Antibody Fv design against a 2Fe-2S ferredoxin

The binder covered an acidic helix and the adjoining loop on a 2Fe-2S ferredoxin from Alphaproteobacteria, a surface where carboxylates lay beside exposed hydrophobic side chains. All structures and binding effects were computed with a model, not measured.

Target sequence: MAKITFVNRDGSETVVDARDGLSVMEVAIDNDVDIEAACEGSLACATCHMVVDSDWYDKLDPPSDEEEDMLDLAFGLTRTSRLTCQIRVSGAIDGLRVKLPDE

Starting Fv: VH: QVQLVQSGAEVKKPGASVKVSCKASGYTFTTGLINWVRQATGQGLEWMGWMLIFLGETGYAQKFQGRVTMTRNTSISTAYMELSSLRSEDTAVYYCARREHDKDPDLRRALAVWGQGTTVTVSS VL: QSVLTQPPSVSAAPGQKVTISCSGSSSVVEKNDIYWYQQLPGTAPKLLIYSDSLRHSGIPDRFSGSKSGTSATLGITGLQTGDEADYYCGTVLIINGLVAVFGGGTKLTVL

Structure prediction before any mutation:
């Protein structure tokens, strides 16, 4: 279980108690966070991109080579950007904050 | 040491095609994008497109859409750029380029590694 | 002409300082990282500056980058005759896909 905060484009927050084993992308979709997720987590697009809070970026497992390469194509890319389909929910991420990228 | 080594100079007639190769070494070839950039004599740098190597996906500059094809052969760590229907204004040096092998996020989109260039001359 | 605008040439004497500007719209310059490249005669471009102001490995600290609003600047102090080159700014845009953009280039002459 982990509490995850999604910061929406209007600055509002969606706070979810997420169960282990889901991806952060799946949690976002299940809670109507406005994420495209066009490839459904298959690493064939960058539309599950979110900006990770700077206090959390270094606490996450590092991205794979494939995630890093796909992030090169992301709109609104930042230094703390991740593909949320690649982040698994566990107690280690309890308190995670992520923000939708600017349009 | 990360290197990009390109094929040799080409002389072509108008209407022909040219295929330039870019052989990579010193890193895992399937990581990252390969970009292609050209430069006519005395002119600036002109971006042509990119290829995401592990998927083989491409994005082409609108100017070259329909005339350029970028491919790769992962078994020999080589990327290719083919330009068809050549015109005299296609006379240029053609470069392949990519990001640093380093995983620094700030370097992600910087073109830190360049091939030596391939001169293509289209003479009428 | 170019989405990124550079002066066509600049000059200064050895030991002096020069700056090279790179300007564009807010959506191009302000919102995106600016890169600087040096191209010595007859060679491929070489990355100098990334992320607006960070020097690439091996670049001496007499090369600097900065950005304010819609203008980015490459500064070169202690000019040497070996700095005589063409200098390009560049950026990456996401406009229905990834697009790389270069300025028109600035020829630096060291007199």
């Amino acid at each position: 279980m982990a509490k995850i905060t999604f910061v929406n484009r209007d600055g509002s927050e969606t706070v979810v108690d997420a169960r282990d084993g889901l991806s952060v992308m799946e949690v976002a979709i299940d809670n109507d966070v406005d994420i495209e997720a066009a490839c459904e987590g298959s690493l064939a697009c960058a539309t599950c991109h979110m900006v990770v809070d700077s206090d959390w970026y270094d606490k996450l497992d590092p991205p794979s080579d494939e995630e890093e390469d796909m992030l090169d194509l992301a709109f609104g890319l930042t230094r703390t950007s991740r593909l949320t389909c690649q982040i698994r929910v566990s107690g280690a991420i309890d308190g995670l904050r992520v923000k939708l990228p600017d349009e | 040491q990360v290197q990009l080594v390109q094929s040799g100079a080409e002389v072509k007639k108008p209407g022909a095609s040219v295929k330039v190769s870019c052989k990579a070494s010193g890193y895992t070839f399937t990581t990252g994008l390969i970009n292609w950039v050209r430069q006519a004599t005395g002119q600036g740098l002109e971006w042509m497109g990119w290829m995401l190597i592990f998927l083989g996906e491409t994005g082409y500059a609108q100017k070259f859409q329909g005339r350029v094809t970028m491919t790769r052969n992962t078994s020999i760590s080589t990327a290719y750029m083919e330009l068809s229907s050549l015109r005299s204004e296609d006379t240029a040096v053609y470069y392949c380029a990519r990001r640093e092998h380093d995983k620094d996020p700030d370097l992600r989109r910087a073109l830190a590694v360049w091939g030596q260039g391939t001169t293509v001359t289209v003479s009428s | 002409q170019s989405v990124l605008t550079q002066p066509p040439s600049v000059s200064a004497a050895p030991g002096q300082k020069v700056t090279i500007s790179c300007s564009g719209s807010s959506s191009v310059v302000e919102k995106n990282d600016i890169y600087w490249y040096q191209q010595l005669p007859g060679t491929a471009p070489k990355l100098l500056i990334y992320s607006d102001s960070l020097r690439h490995s091996g670049i001496p600290d007499r090369f600097s980058g900065s950005k304010s609003g819609t203008s980015a600047t490459l500064g070169i102090t202690g000019l040497q005759t070996g700095d005589e080159a063409d200098y390009y700014c560049g950026t990456v845009l996401i406009i229905n896909g990834l697009v790389a953009v270069f300025g028109g280039g600035t020829k630096l002459t060291v007199l």

Binder residues carry the prefix H: (heavy chain) or L: (light chain), and unprefixed residues belong to the target. Numbering is sequential along each chain. Each candidate was built on the template, the best design at that point.

1. H:G32R with H:F54N was predicted to impair binding severely. In the template, the backbone of H:G32 in CDR-H1 hydrogen-bonded to D69, while H:F54 in CDR-H2 rested against E66 and D69. The candidate could not be placed reliably on the target. Arginine may have crowded the close backbone approach, or asparagine may have offered too little packing surface.

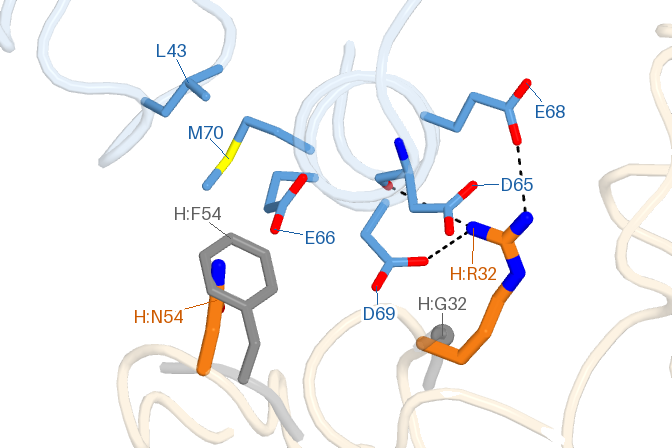
H:G32R and H:F54N near D65, E66 and D69, with old side chains gray, new ones orange and target residues blue. Dashes in these pictures mark polar contacts in a single prediction; the text follows the consensus of the predictions, so the two can differ.

2. H:D102R with L:I94Y left computed binding about level, and the template was kept. In CDR-L3, tyrosine covered A74 as well as F75, which isoleucine had already touched. Neither side chain at H:102 in CDR-H3 made a lasting contact, and H:R108 lost its hydrogen bond to the E68 backbone.

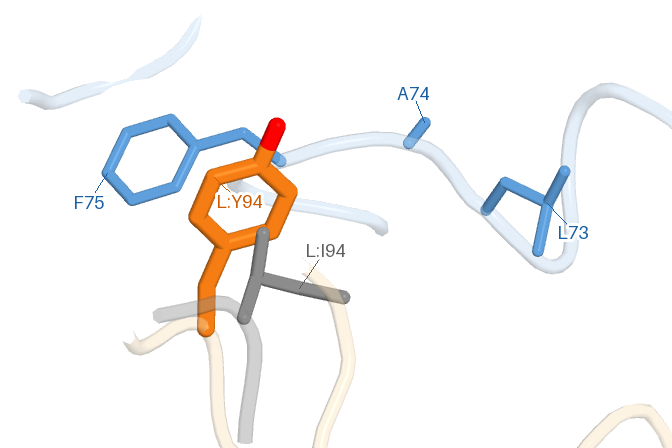
L:I94Y beside L73, A74 and F75.

3. Computed binding went down with H:T31S and H:L52I. H:T31 in CDR-H1 had lain against D65, and H:L52 in CDR-H2 against D69. Both replacements were conservative, yet no dependable complex emerged, suggesting that side-chain shape mattered along this helix.

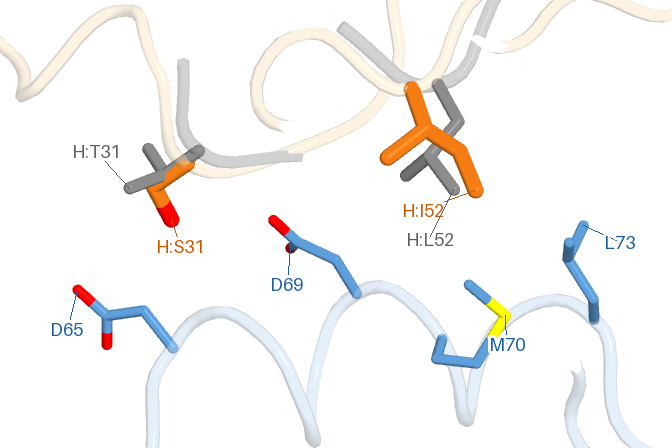
H:T31S and H:L52I with D65, D69, M70 and L73.

4. Pairing H:T31S with L:I94Y was expected to leave affinity much the same, and neither was adopted. Serine gave up the packing on D65 and only grazed D69, while tyrosine again spanned A74 and F75. H:L33 gained contact with L73, and H:L52 with M70. The apparent tolerance of serine pointed toward H:L52I as the liability in candidate 3.

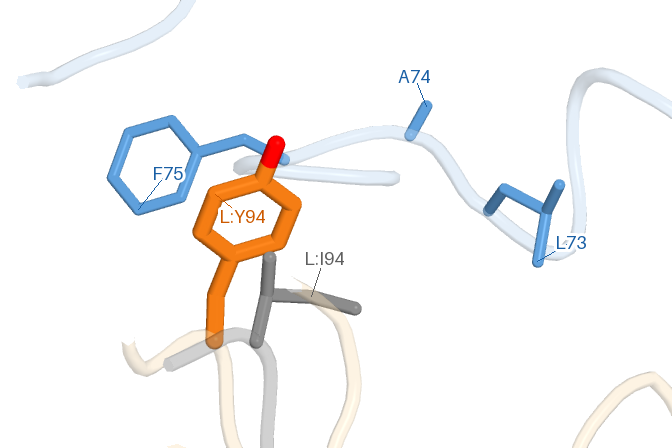
L:I94Y and the target segment from L73 to F75.

5. With H:F54Y and H:K103N, computed binding fell steeply. H:F54 had packed against E66 and D69, and H:K103 in CDR-H3 had formed a salt bridge with D65 and touched E68. Removing a positive charge from this acidic patch was a plausible cause, but without a trustworthy structure the added hydroxyl could not be excluded.

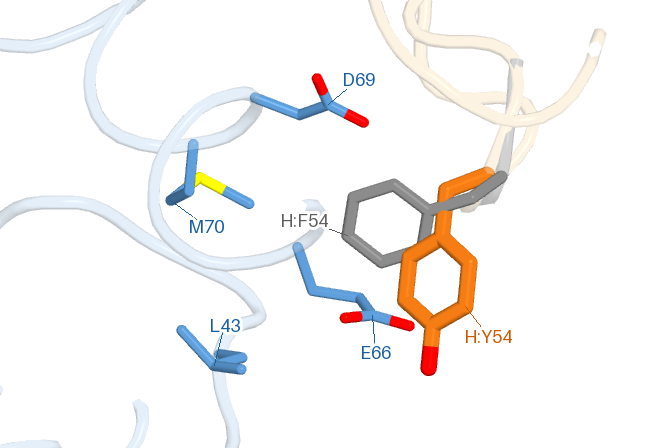
H:F54Y among L43, E66, D69 and M70.

6. H:P105D and H:R108I, both in CDR-H3, were expected to reduce affinity greatly. H:P105 had only brushed Y57 and R79. H:R108, however, had paired with D72, hydrogen-bonded to the E68 backbone and lain along L71 and L77. Isoleucine could supply neither polar interaction, and aspartate may have loosened the loop while adding negative charge near an acidic surface. The bound arrangement remained uncertain.

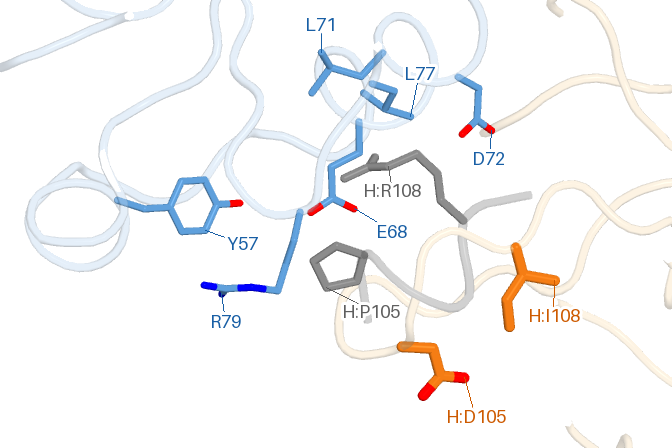
H:P105D and H:R108I with Y57, E68, D72, L77 and R79.

7. L:D33P with L:I94Y was predicted to improve binding, and this candidate became the template. Tyrosine again added A74 to the F75 contact, while L:33 in CDR-L1 had no stable contact before or after. New packing joined H:L52 to M70, H:L55 to A44 and H:P105 to L77, whereas H:L33 left D72 and H:K103 left D65 and E68. Since tyrosine had brought no gain in earlier pairings, proline may have helped indirectly, by stiffening its loop or removing a negative charge.

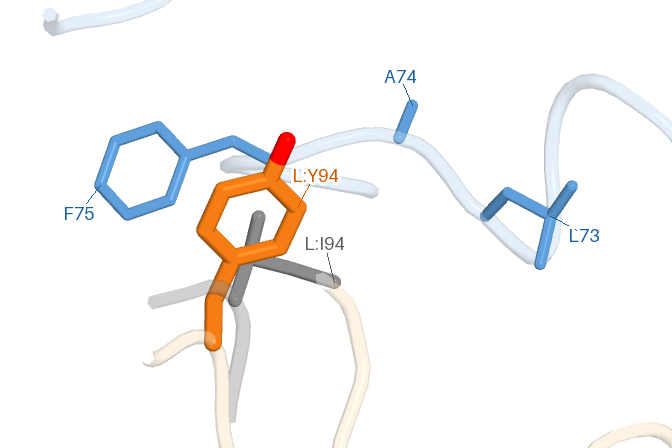
L:I94Y shown with L73, A74 and F75.

8. The combination of H:L52I and H:D102R lowered computed binding. Isoleucine kept leucine's contacts with D69 and M70, and arginine lost the aspartate's faint contact with E68. H:K103 reached P63 and D65, but the recent packing on A44 and L77 disappeared, as did a salt bridge from H:D104 to R79. This second decline with H:L52I suggested that branching near the backbone fitted poorly there.

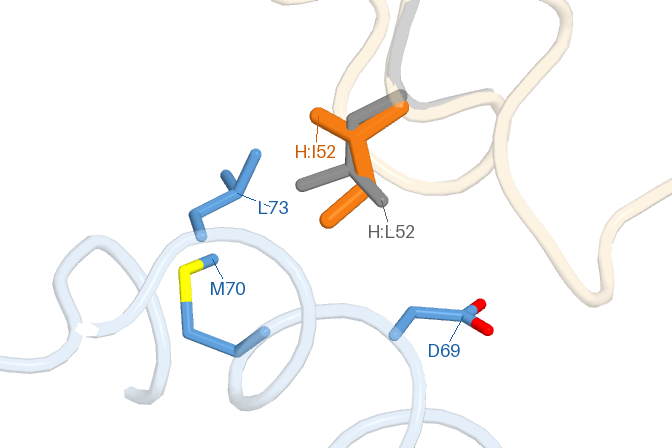
H:L52I next to D69, M70 and L73.

9. H:T58A in CDR-H2 and H:L107S in CDR-H3 made no appreciable difference to predicted affinity and were not carried forward. Neither position engaged the target steadily in either form. Elsewhere, H:K103 regained its salt bridge with D65 while H:R99 and H:D104 lost theirs, shifts that may have offset each other.

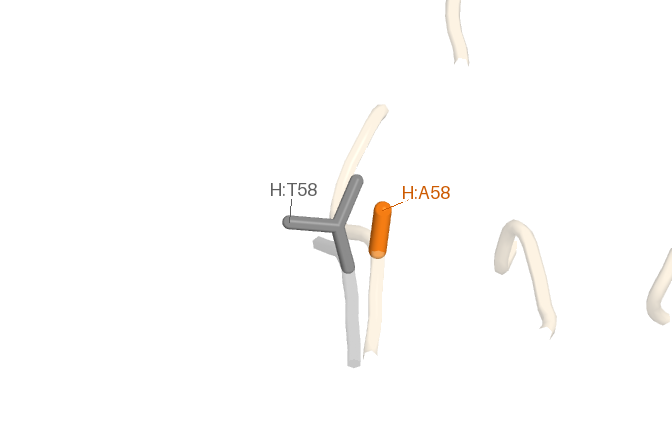
H:T58A, with no target residue near enough to draw.

10. H:R99Y together with H:R109K was predicted to impair binding heavily. In the template's CDR-H3, H:R99 formed salt bridges with D69 and D72, and H:R109 hydrogen-bonded to the backbone of D72 and A74. Tyrosine removed a charge, and lysine lacked arginine's broad array of hydrogen-bond donors. Either could have contributed, as modelling gave no reliable complex.

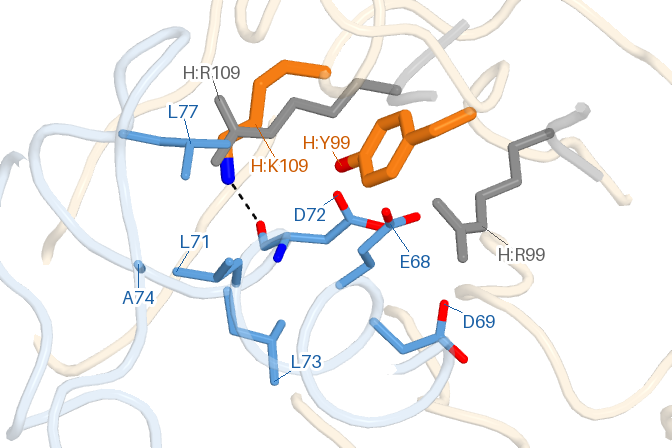
H:R99Y and H:R109K with D69, D72, A74 and L77.

11. Computed binding dropped sharply for H:R99Y with H:P105V. Tyrosine made a hydrogen bond to D69 in place of the salt bridges to D69 and D72. Valine retained proline's contact with R79 but not with L77. A neutral hydrogen bond seemed a poor substitute for charge pairing, although the lost packing may also have counted.

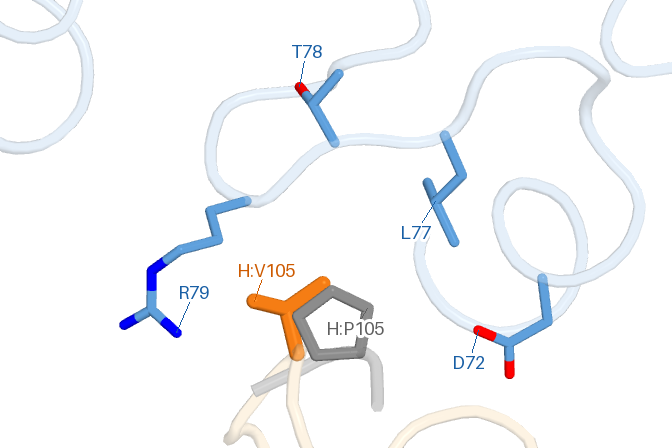
H:P105V near L77, T78 and R79.

12. H:R99Y with L:S51A was expected to reduce affinity by a wide margin. L:S51 in CDR-L2 had scarcely reached R79, whereas H:R99 had engaged D69 and D72, and the candidate found no well-defined placement. Large losses with three different partners implicated H:R99Y, though it was never tried alone.

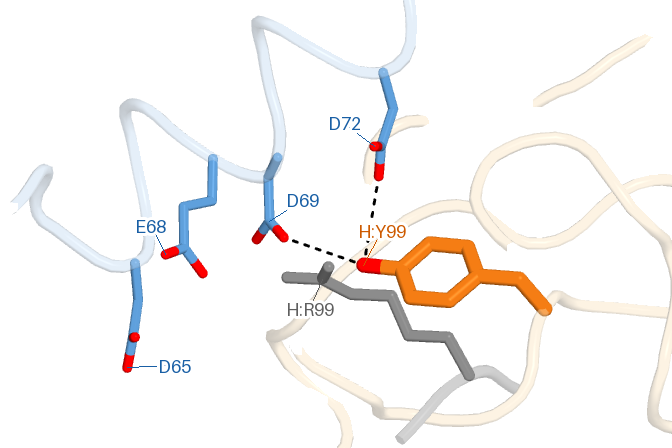
H:R99Y with D65, E68, D69 and D72.

13. Computed binding went up with H:A112D and L:N96S, and both entered the template. Neither position, in CDR-H3 and CDR-L3 respectively, held a steady contact before or after, so direct contacts did not explain the gain. Elsewhere, H:H101 gained packing and a hydrogen bond with D69, and H:T31 reached E66. The salt bridges from H:R99 to D69 and H:D104 to R79 were lost, along with H:P105 packing on L77.

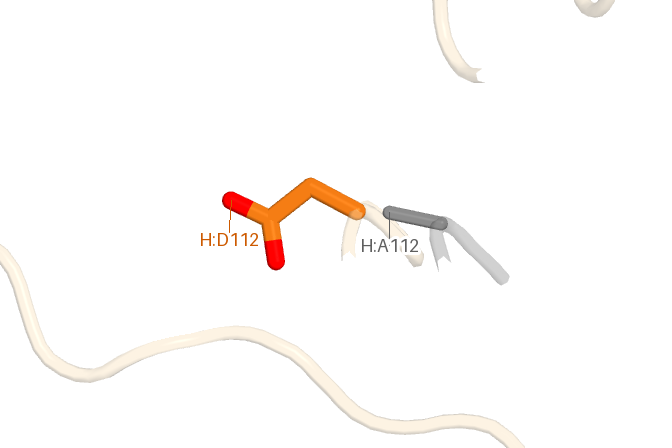
H:A112D, with no target residue within drawing range.

14. The reversions L:P33D and L:S96N left predicted binding essentially unchanged, so the template kept L:P33 and L:S96. Both positions still lacked persistent contacts. H:K103 settled against E68, and H:D102 came close to that same like-charged residue. The result hinted that H:A112D had driven the preceding gain and that the proline was dispensable in this background, unless the reversions cancelled out.

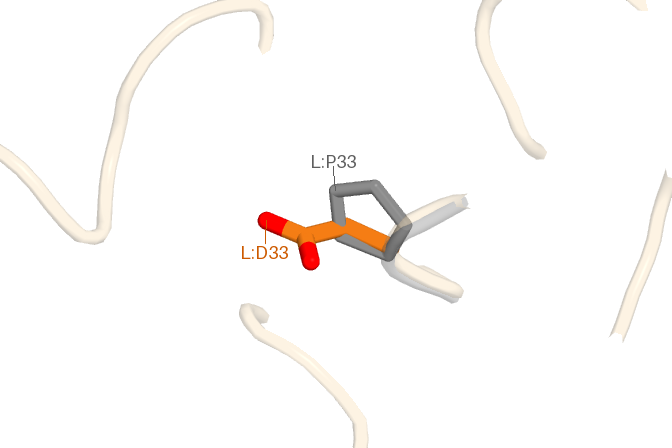
L:P33D, with no target residue close enough to show.

15. H:F54Y with L:L98I was expected to enhance affinity, and the pair was carried forward. Tyrosine preserved the ring's packing on L43 and E66 and added a hydrogen bond to the L43 backbone. In CDR-L3, isoleucine touched L73 as leucine had, while H:K103 gained a salt bridge with E68. The hydroxyl offered a plausible explanation, though it was not isolated, and the loss in candidate 5 now looked more attributable to H:K103N.

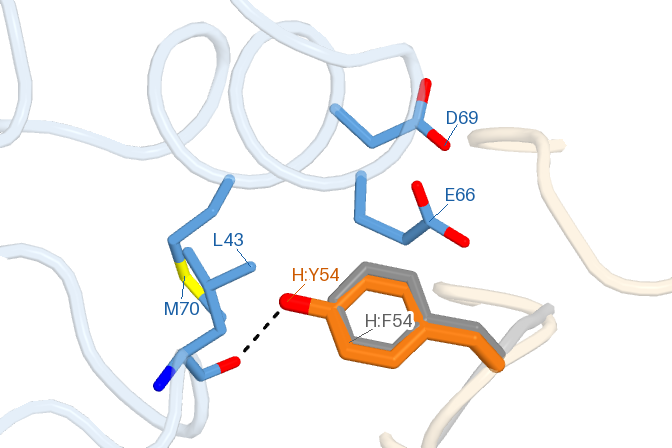
H:F54Y alongside L43, E66, D69 and M70.

16. For H:D102R with L:Y94F, computed binding went far down. Phenylalanine kept the packing on A74 and F75. Where aspartate had just skimmed E68, arginine lay against D65 and paired with D69, and H:H101 lost its packing on D65 and its hydrogen bond to D69. H:T31 also left E66. Arginine, seemingly tolerated in candidate 2, may have displaced useful contacts in this template, but a cost from the missing hydroxyl remained possible.

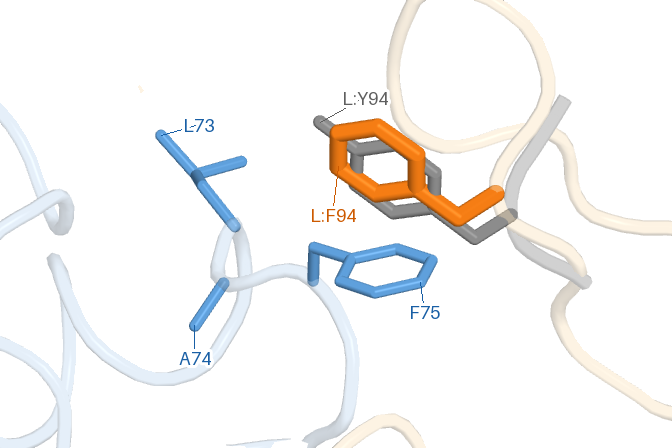
L:Y94F beside L73, A74 and F75.

17. The adjacent CDR-H1 replacements H:G32E and H:L33V were predicted to impair binding strongly. The H:G32 backbone had bonded to D69 and H:L33 had reached L73, but the candidate yielded no credible bound structure. Glutamate probably brought bulk and like charge toward D69, and valine may have been too short for L73.

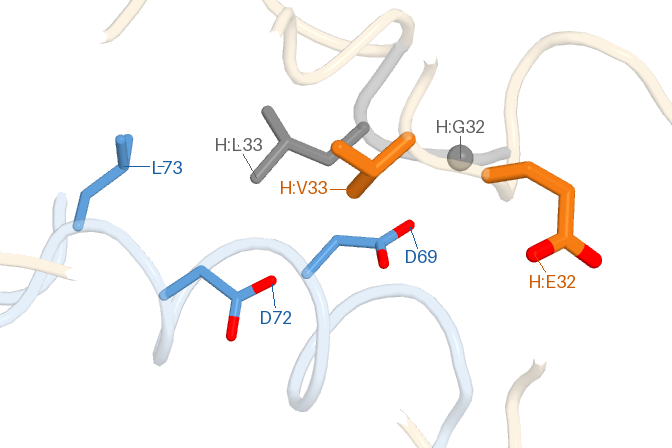
H:G32E and H:L33V with D69, D72 and L73.

Candidate 15 was the best overall, with a confidently modelled interface and far better computed binding than the start. It carried H:F54Y, H:A112D, L:D33P, L:I94Y, L:N96S and L:L98I.

Final Fv: VH: QVQLVQSGAEVKKPGASVKVSCKASGYTFTTGLINWVRQATGQGLEWMGWMLIYLGETGYAQKFQGRVTMTRNTSISTAYMELSSLRSEDTAVYYCARREHDKDPDLRRALDVWGQGTTVTVSS VL: QSVLTQPPSVSAAPGQKVTISCSGSSSVVEKNPIYWYQQLPGTAPKLLIYSDSLRHSGIPDRFSGSKSGTSATLGITGLQTGDEADYYCGTVLYISGIVAVFGGGTKLTVL

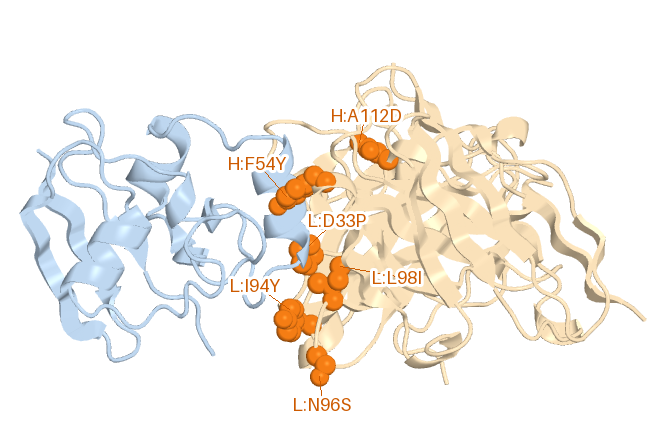
The whole final complex, with the target pale blue, the binder pale orange and side chains that differ from the start as orange spheres.

The predictions favored a binder that met the acidic helix with well-placed positive charges: H:R99 against E68 and D72, and H:K103 against D65 and E68. D69 took hydrogen bonds from H:H101 and the backbone of H:G32, where glycine appeared to leave needed room. Toward the adjoining loop, H:R108 and H:R109 bonded to the target backbone, and H:D106 paired with R79.

Around this polar core, the favored design placed H:L33, H:W50 and L:I98 on L73, leucine at H:52 on D69, and tyrosines at H:54 and L:94 on L43 and F75 respectively. The predictions argued against neutralizing H:R99, H:K103 or H:R108, enlarging H:G32, or putting isoleucine at H:52, and an extra arginine at H:102 never accompanied a gain. Because replacements always came in pairs, these single-position preferences remained inferences.